Side-chain changes in a nanobody designed against an MPN domain-containing protein

The target was an MPN domain-containing protein.

Target sequence: MLIMDTATYEAIRTHCAEGYPHEVCGLLVGKADGSVKTIVRAERARNLNTERAHDRYELDPMDFLRVDRSLDGTDLAIVGVYHSHPDHPARPSQTDLERAWPALSYLIVSVEKGSPVAARSWVLDEAAGQFREEPVQIEPTRNGSTGDAPAGNG

Starting nanobody (VHH), numbered sequentially along the chain: QLQLVESGGGLVQPGGSLRLSCEASGFIYRYNITYWYRQAPGKQRELVAFIYTDRSTYYADSVKGRFTISRDNAKNTVYLQMNSLRPEDTAIYYCAKLVRESRRFVFYWGKGTPVTVSS

The two are predicted to dock like this:
């Protein structure tokens, strides 16, 4: 189960729309309690893939390091990755499967002709060697001090 | 703790070749990504190449076609074969591993191995 508020969800959708027709990616920061992950923010990351393959992204490892270091001394962690599929379904590719980290959520946003049309989240089932879909629950943004991502509400 | 030791650097003429090694020791998690970075004098550290556990690879445009990254899982070693070396490849080369430990990502760095390409 992947849980996030409306502001976080809209920040992800905005990033995916802005990147069209290129794939974009980012990191999901939050807490995990068993199979439930509660996202507190999304962090944009650079996609190192300069070839316009729709099923391939190469998240810059320096963005992993930057975000991980920003969480030192907190109870937050990187619990997922998101990326966009320009003009393709919100389903993981074979490449996504081969590169998946165990226990992370992989949120895929389908962007059709520049508009985000679907978002689906997947978790690697290591024993089965395949992705399994998990529910995504979007909750109203509570009194938000930091919901001011670049695409803020308003 | 995971430790990384680079070797294989040295002085080489333009057009020459070197093979760098990154040997990992300590407790090695089965899922990790291994990176090569380099840092030239006065410049920021830049990504050169990386390799996934499944052996798929990435190369920076500046080295694509000249450098090849590979891994030997039995030896816990990742290699960077550097061919057609240019003076612009002069740098300290660092290997790094990104691993998942206790639901955290941990980035381990080696100490670096210097490479000098000059006439």
């Amino acid at each position: 189960m992947l849980i996030m508020d409306t502001a976080t969800y809209e920040a992800i959708r905005t990033h995916c729309a802005e990147g069209y027709p290129h794939e974009v990616c980012g990191l999901l920061v939050g807490k995990a309690d068993g199979s439930v992950k509660t996202i507190v923010r999304a962090e944009r990351a650079r996609n190192l893939n300069t070839e316009r393959a729709h099923d391939r992204y190469e998240l810059d490892p320096m963005d992993f390091l930057r975000v991980d270091r920003s969480l030192d001394g907190t109870d937050l962690a990187i619990v997922g990755v998101y990326h966009s599929h320009p003009d393709h379904p919100a389903r993981p590719s074979q490449t996504d499967l081969e590169r998946a980290w165990p226990a992370l959520s992989y949120l895929i946003v389908s962007v059709e002709k520049g508009s985000p049309v679907a978002a689906r989240s997947w978790v690697l089932d290591e024993a089965a060697g395949q992705f399994r879909e998990e529910p995504v629950q979007i909750e109203p943004t509570r009194n938000g001090s930091t919901g001011d991502a670049p695409a803020g509400n308003g | 703790q995971l430790q990384l030791v680079e070797s294989g650097g040295g002085l080489v003429q333009p057009g020459g070749s070197l093979r760098l090694s990154c040997e990992a020791s300590g407790f090695i998690y089965r899922y990790n990504i291994t990176y090569w970075y380099r840092q030239a004098p006065g410049k920021q550290r830049e990504l050169v190449a990386f390799i996934y556990t499944d052996r798929s690879t990435y190369y920076a445009d500046s080295v694509k076609g000249r450098f090849t990254i590979s891994r030997d899982n039995a030896k816990n070693t990742v290699y960077l074969q550097m061919n057609s070396l240019r003076p612009e490849d002069t740098a300290i080369y660092y290997c790094a591993k990104l691993v998942r430990e206790s639901r955290r990502f941990v980035f381990y760095w080696g100490k670096g191995t210097p490479v000098t390409v000059s006439s």

Nothing was measured at the bench: all structures and effects on binding were computed.

1. The first step applied R100L/F105I to the starting design, which served as the template. In the binder's CDR3, R100 had rested against target W101 and L104, and F105 against target F64, I78, W101 and L104. The variant was a poorer predicted binder. It could not be placed reliably on the target. Two smaller side chains may have covered this hydrophobic patch less well, although their effects were not separated.

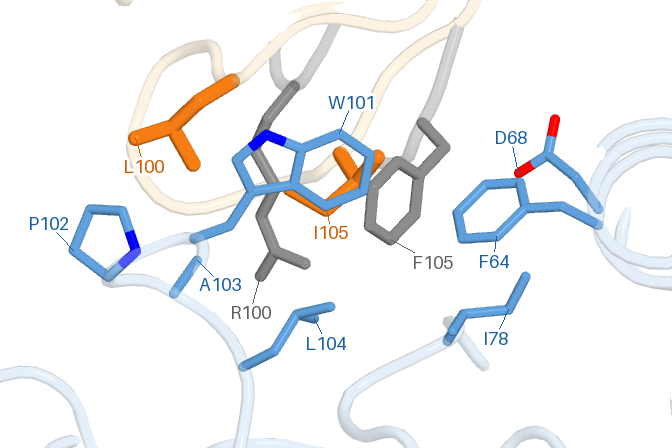
Binder changes F105I/R100L near target F64, I78, W101 and L104, with old side chains gray, new ones orange and target residues blue. Only one of the repeated predictions is pictured each time, with dashes for its possible hydrogen bonds; the text goes by what most predictions agree on, which may be fewer bonds.

2. R30Y/F105K replaced a CDR1 arginine that formed a salt bridge with target E126, together with the phenylalanine on the hydrophobic patch. Predicted affinity decreased sharply, and no dependable binding mode emerged. Burying a charged lysine among nonpolar residues would be costly, but the tyrosine could also have contributed.

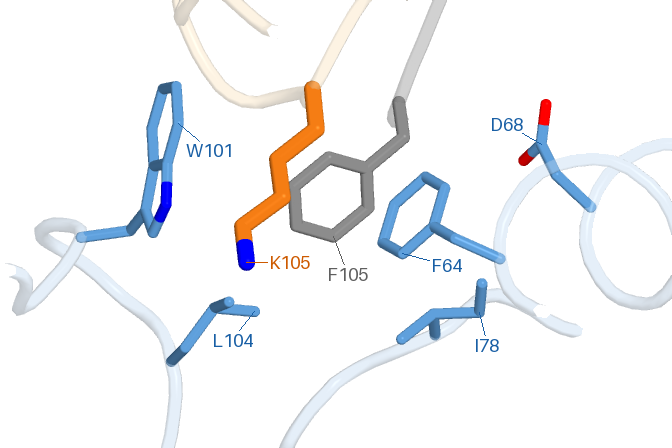
Binder change F105K beside target F64, D68, I78, W101 and L104.

3. N32D put a negative charge at a CDR1 position with no consistent target contact. The variant came out about level in the prediction, and the template was retained. The aspartate only grazed target W101, which suggested that it had little to gain or lose there.

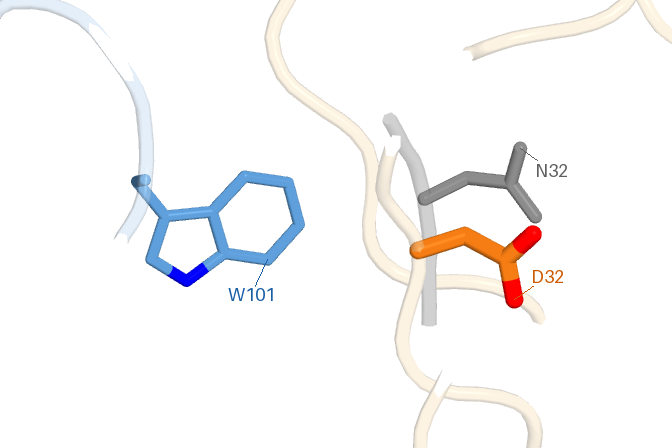
Binder change N32D beside target W101.

4. Y52Q/R100V altered two binder loops. Y52 in CDR2 had hydrogen-bonded to target E58 and leaned on target R99, while R100 lay against target W101 and L104. The pair was predicted to destabilize the complex severely. The new contacts were uncertain. Losing both an aromatic ring and the long reach of arginine plausibly removed packing, but neither change could be blamed individually.

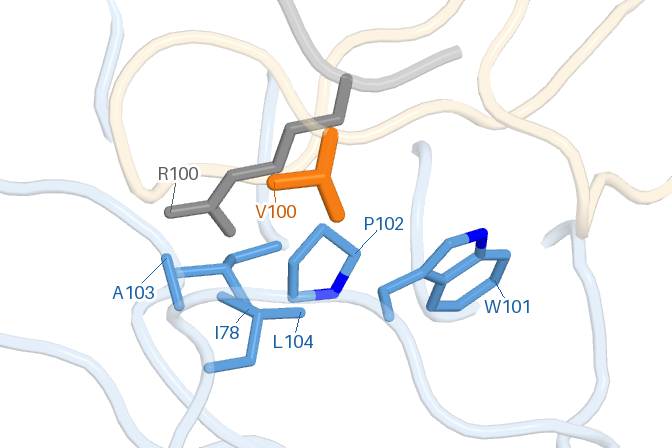
Binder change R100V near target I78, W101, P102, A103 and L104.

5. R30G removed the binder side chain that paired with target E126. Predicted affinity was essentially unchanged, and the change was not adopted. Glycine made no lasting contact, so the salt bridge appeared dispensable, as charge pairs often are when water competes for them.

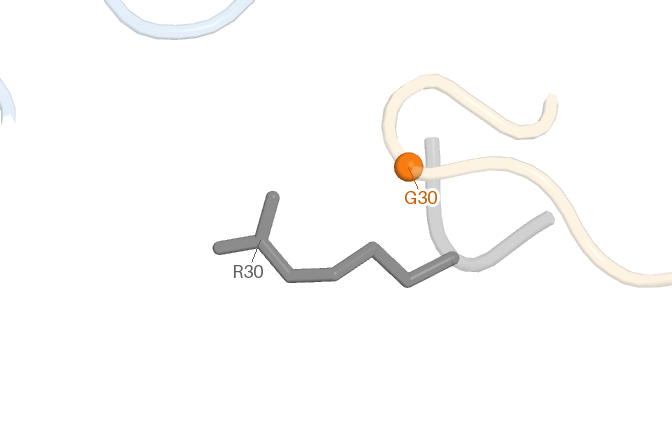
Binder change R30G, with the old binder laid onto the new pose and no target residue near enough to draw.

6. F105M exchanged only the binder ring that met target F64, I78, W101 and L104. This variant came out behind in the prediction, with no trustworthy placement on the target. Because methionine is also nonpolar, hydrophobicity alone seemed insufficient, and the flat, rigid shape of phenylalanine probably mattered.

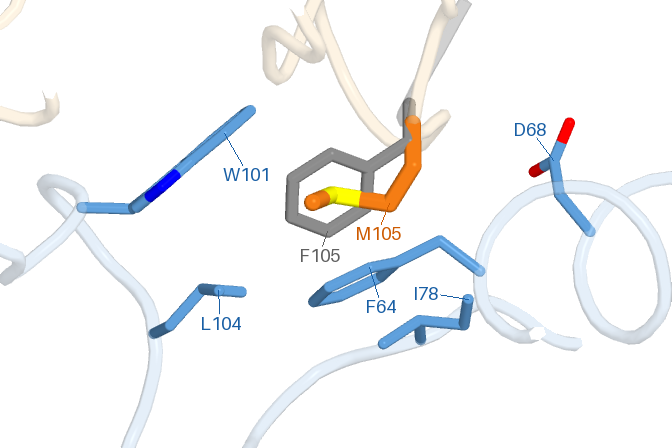
Binder change F105M among target F64, D68, I78, W101 and L104.

7. N32W introduced a large aromatic group where the binder's asparagine had no steady partner. The result was neither a better nor a poorer predicted binder, and the template stayed. The tryptophan did settle against target W101, but this added contact brought no evident benefit.

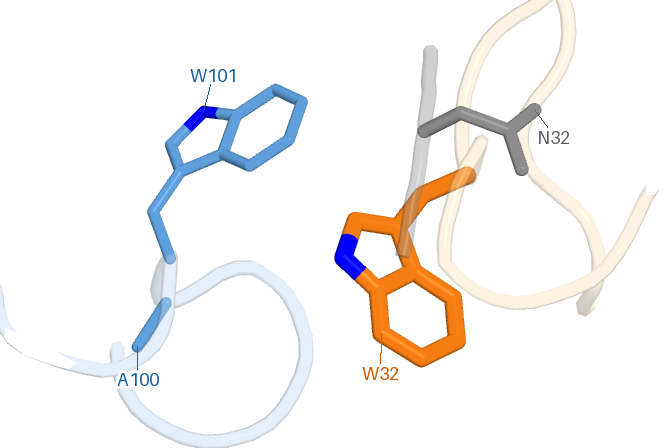
Binder change N32W next to target A100 and W101.

8. R104K/F105Y changed adjacent CDR3 residues. Binder R104 had formed salt bridges with target D68 and D72 and a hydrogen bond to the D68 backbone, while F105 occupied the hydrophobic patch. Predicted affinity decreased, and the binding geometry was left unresolved. Lysine keeps the charge but lacks arginine's broad array of hydrogen-bond donors, and tyrosine brings a hydroxyl to a nonpolar surface. Either could have been responsible.

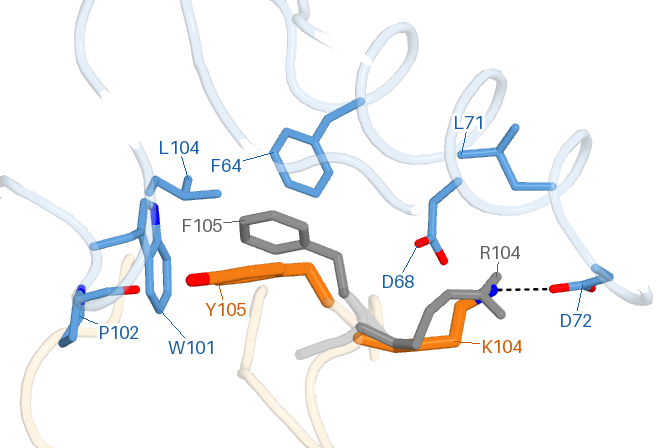
Binder changes F105Y/R104K near target F64, D68, D72, W101 and L104.

9. N32D/F107E combined the aspartate of step 3 with the replacement of a CDR3 phenylalanine that touched P61 and L65 on a target helix. The variant was a better predicted binder and became the template. Binder D32 again just brushed target W101, and E107 kept the contact with L65. Elsewhere, binder F50 reached target P61, and F105 gained packing and a backbone hydrogen bond with target D68. Since N32D alone had been neutral, F107E was the likelier cause, perhaps by letting neighboring residues sit closer to the helix.

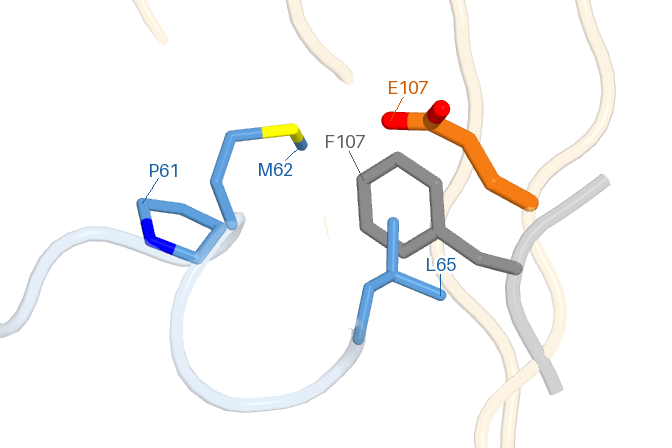
Binder change F107E beside target P61, M62 and L65.

10. R30N/R100P replaced two arginines of the new template. R30 had paired with target E126, while R100 had contacted target W101 and L104 and hydrogen-bonded to the backbone of target I78. The variant fell far behind in the prediction and had no well-defined bound position. Given the tolerance of R30G, proline was the stronger suspect, since it cannot supply that hydrogen bond and may have distorted CDR3.

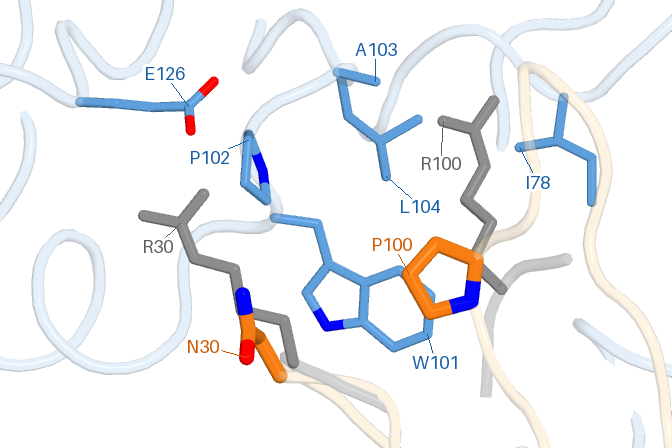
Binder changes R100P/R30N with target I78, W101, L104 and E126.

11. D54K reversed the charge of a CDR2 residue lying against target E98. The change was predicted to stabilize the complex and was carried forward alongside N32D/F107E. The lysine still touched E98, and binder L98 picked up a contact with target W101. No salt bridge appeared, so the likely benefit was relief of repulsion between two nearby carboxylates.

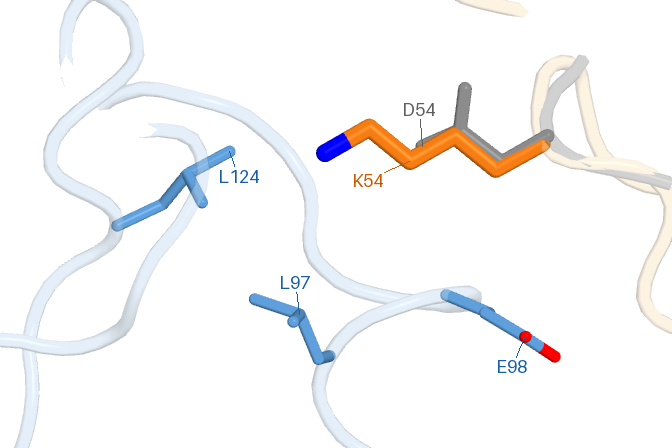
Binder change D54K near target L97, E98 and L124.

12. R104G/F105L altered the binder arginine that bridged target D68 and D72, and the phenylalanine that now contacted target F64, D68, I78 and W101. Predicted affinity dropped steeply, and the new contacts could not be assigned with confidence. Glycine cannot form salt bridges and may have loosened the loop, while leucine offers less surface than the ring. Their shares of the loss were unclear.

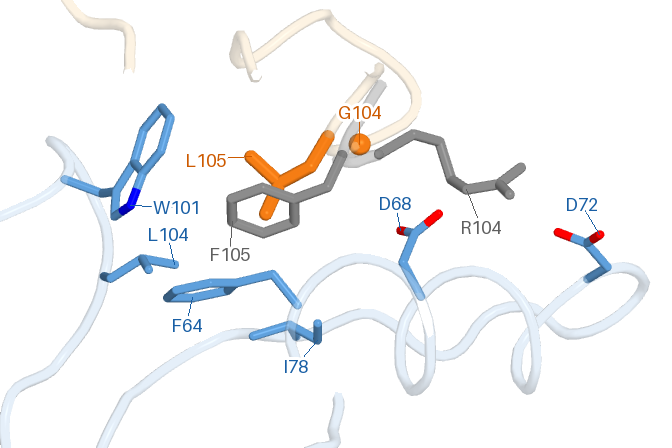
Binder changes F105L/R104G, with the variant laid onto the earlier design's pose, near target F64, D68, D72, I78 and W101.

13. Y31L/Y58V exchanged two binder tyrosines. Y31 in CDR1 had lain against target W101 and P102 and hydrogen-bonded to target E126, while Y58 in CDR2 touched target L48 and E58. A poorer predicted binder resulted. L31 preserved the packing but not the hydrogen bond, and V58 reached only E58. Binder L98 also lost target W101, although binder R100 gained a hydrogen bond to the backbone of target P102. The scattered losses presumably outweighed that gain.

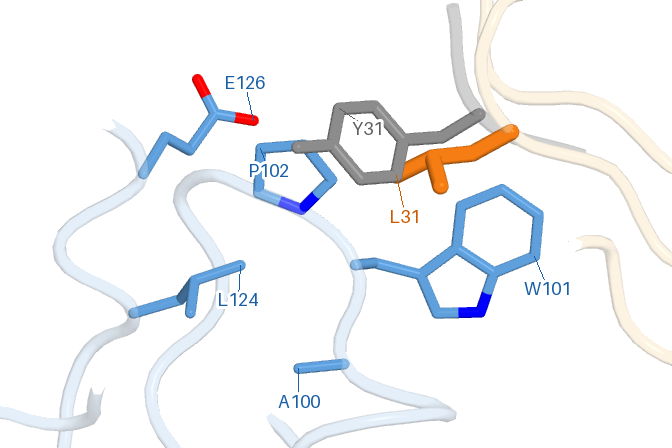
Binder change Y31L near target W101, P102 and E126.

14. F105H placed an imidazole where the binder's phenyl ring met target F64, D68, I78 and W101. It was predicted to destabilize the complex greatly, and no reliable arrangement of the partners was found. Histidine is flat and aromatic but smaller and more polar, which suggested that the patch needed a nonpolar surface as well as a ring.

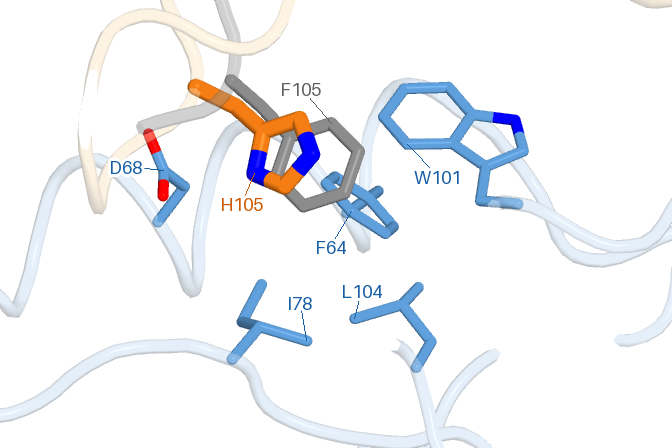
Binder change F105H among target F64, D68, I78, W101 and L104.

15. Y31I/F105Y changed two binder aromatics that touched target W101. Y31 had also engaged target P102 and E126, and F105 target F64, D68 and I78. The variant was a much poorer predicted binder. The nanobody shifted on the target, leaving I31 without a steady partner and Y105 touching only W101. The hydroxyl may have been unwelcome in the hydrophobic patch, though the loss of Y31 could also have driven the movement.

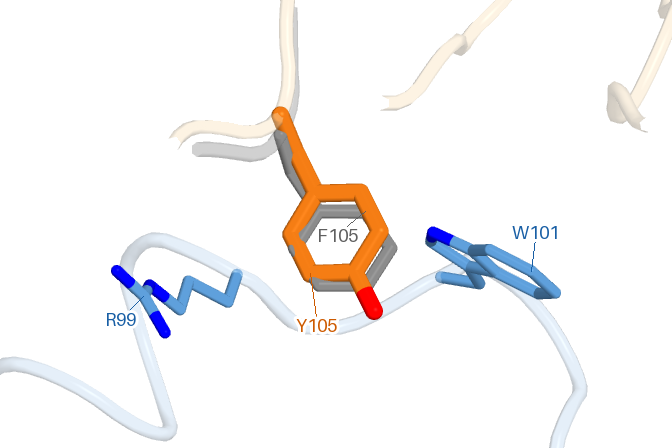
Binder change F105Y, with the old binder laid onto the new pose, near target R99 and W101.

16. F105L was applied alone to the binder residue that contacted target F64, D68, I78 and W101 and hydrogen-bonded through its backbone to D68. Predicted affinity decreased greatly. The leucine lay against target F64, L65 and D68, with backbone hydrogen bonds to D68 and R69, but it no longer reached I78 or W101. Binder R104 also lost its packing against D68. Holding the helix apparently could not replace spanning the whole patch.

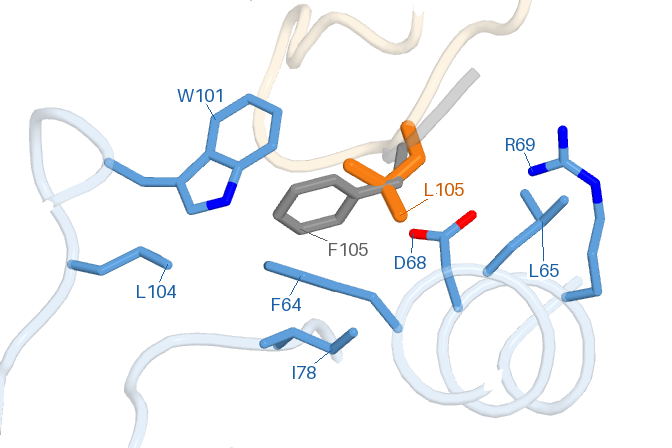
Binder change F105L near target F64, L65, D68, R69, I78 and W101.

The best design was the template from step 11, carrying N32D/D54K/F107E. It came out far ahead of the starting nanobody in the prediction, and its interface was modelled with moderate confidence.

Final sequence: QLQLVESGGGLVQPGGSLRLSCEASGFIYRYDITYWYRQAPGKQRELVAFIYTKRSTYYADSVKGRFTISRDNAKNTVYLQMNSLRPEDTAIYYCAKLVRESRRFVEYWGKGTPVTVSS

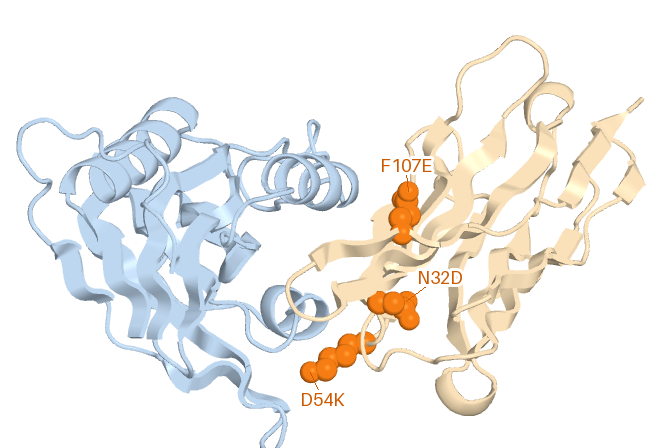
The final complex, with the target pale blue, the binder pale orange and the side chains changed by N32D/D54K/F107E as orange spheres.

Overall, the predictions favored phenylalanine at binder position 105, spanning target F64, I78 and W101. Methionine, histidine and leucine each lowered predicted affinity on their own. The best design also kept binder R104 facing target D68 and D72, binder R100 along target W101 and L104, and tyrosines at binder positions 31, 52 and 58. These residues were changed only in pairs, so their individual importance was less certain.

The predictions preferred lysine to aspartate at binder position 54, beside target E98, and, with D32 present, glutamate to phenylalanine at position 107, beside target L65. Binder positions 30 and 32 were indifferent to the single changes tried. The features to avoid, on this evidence, were a negative charge next to target E98, paired changes that stripped out the contacting tyrosines or CDR3 arginines, and any smaller, more flexible or more polar substitute for the ring of binder F105.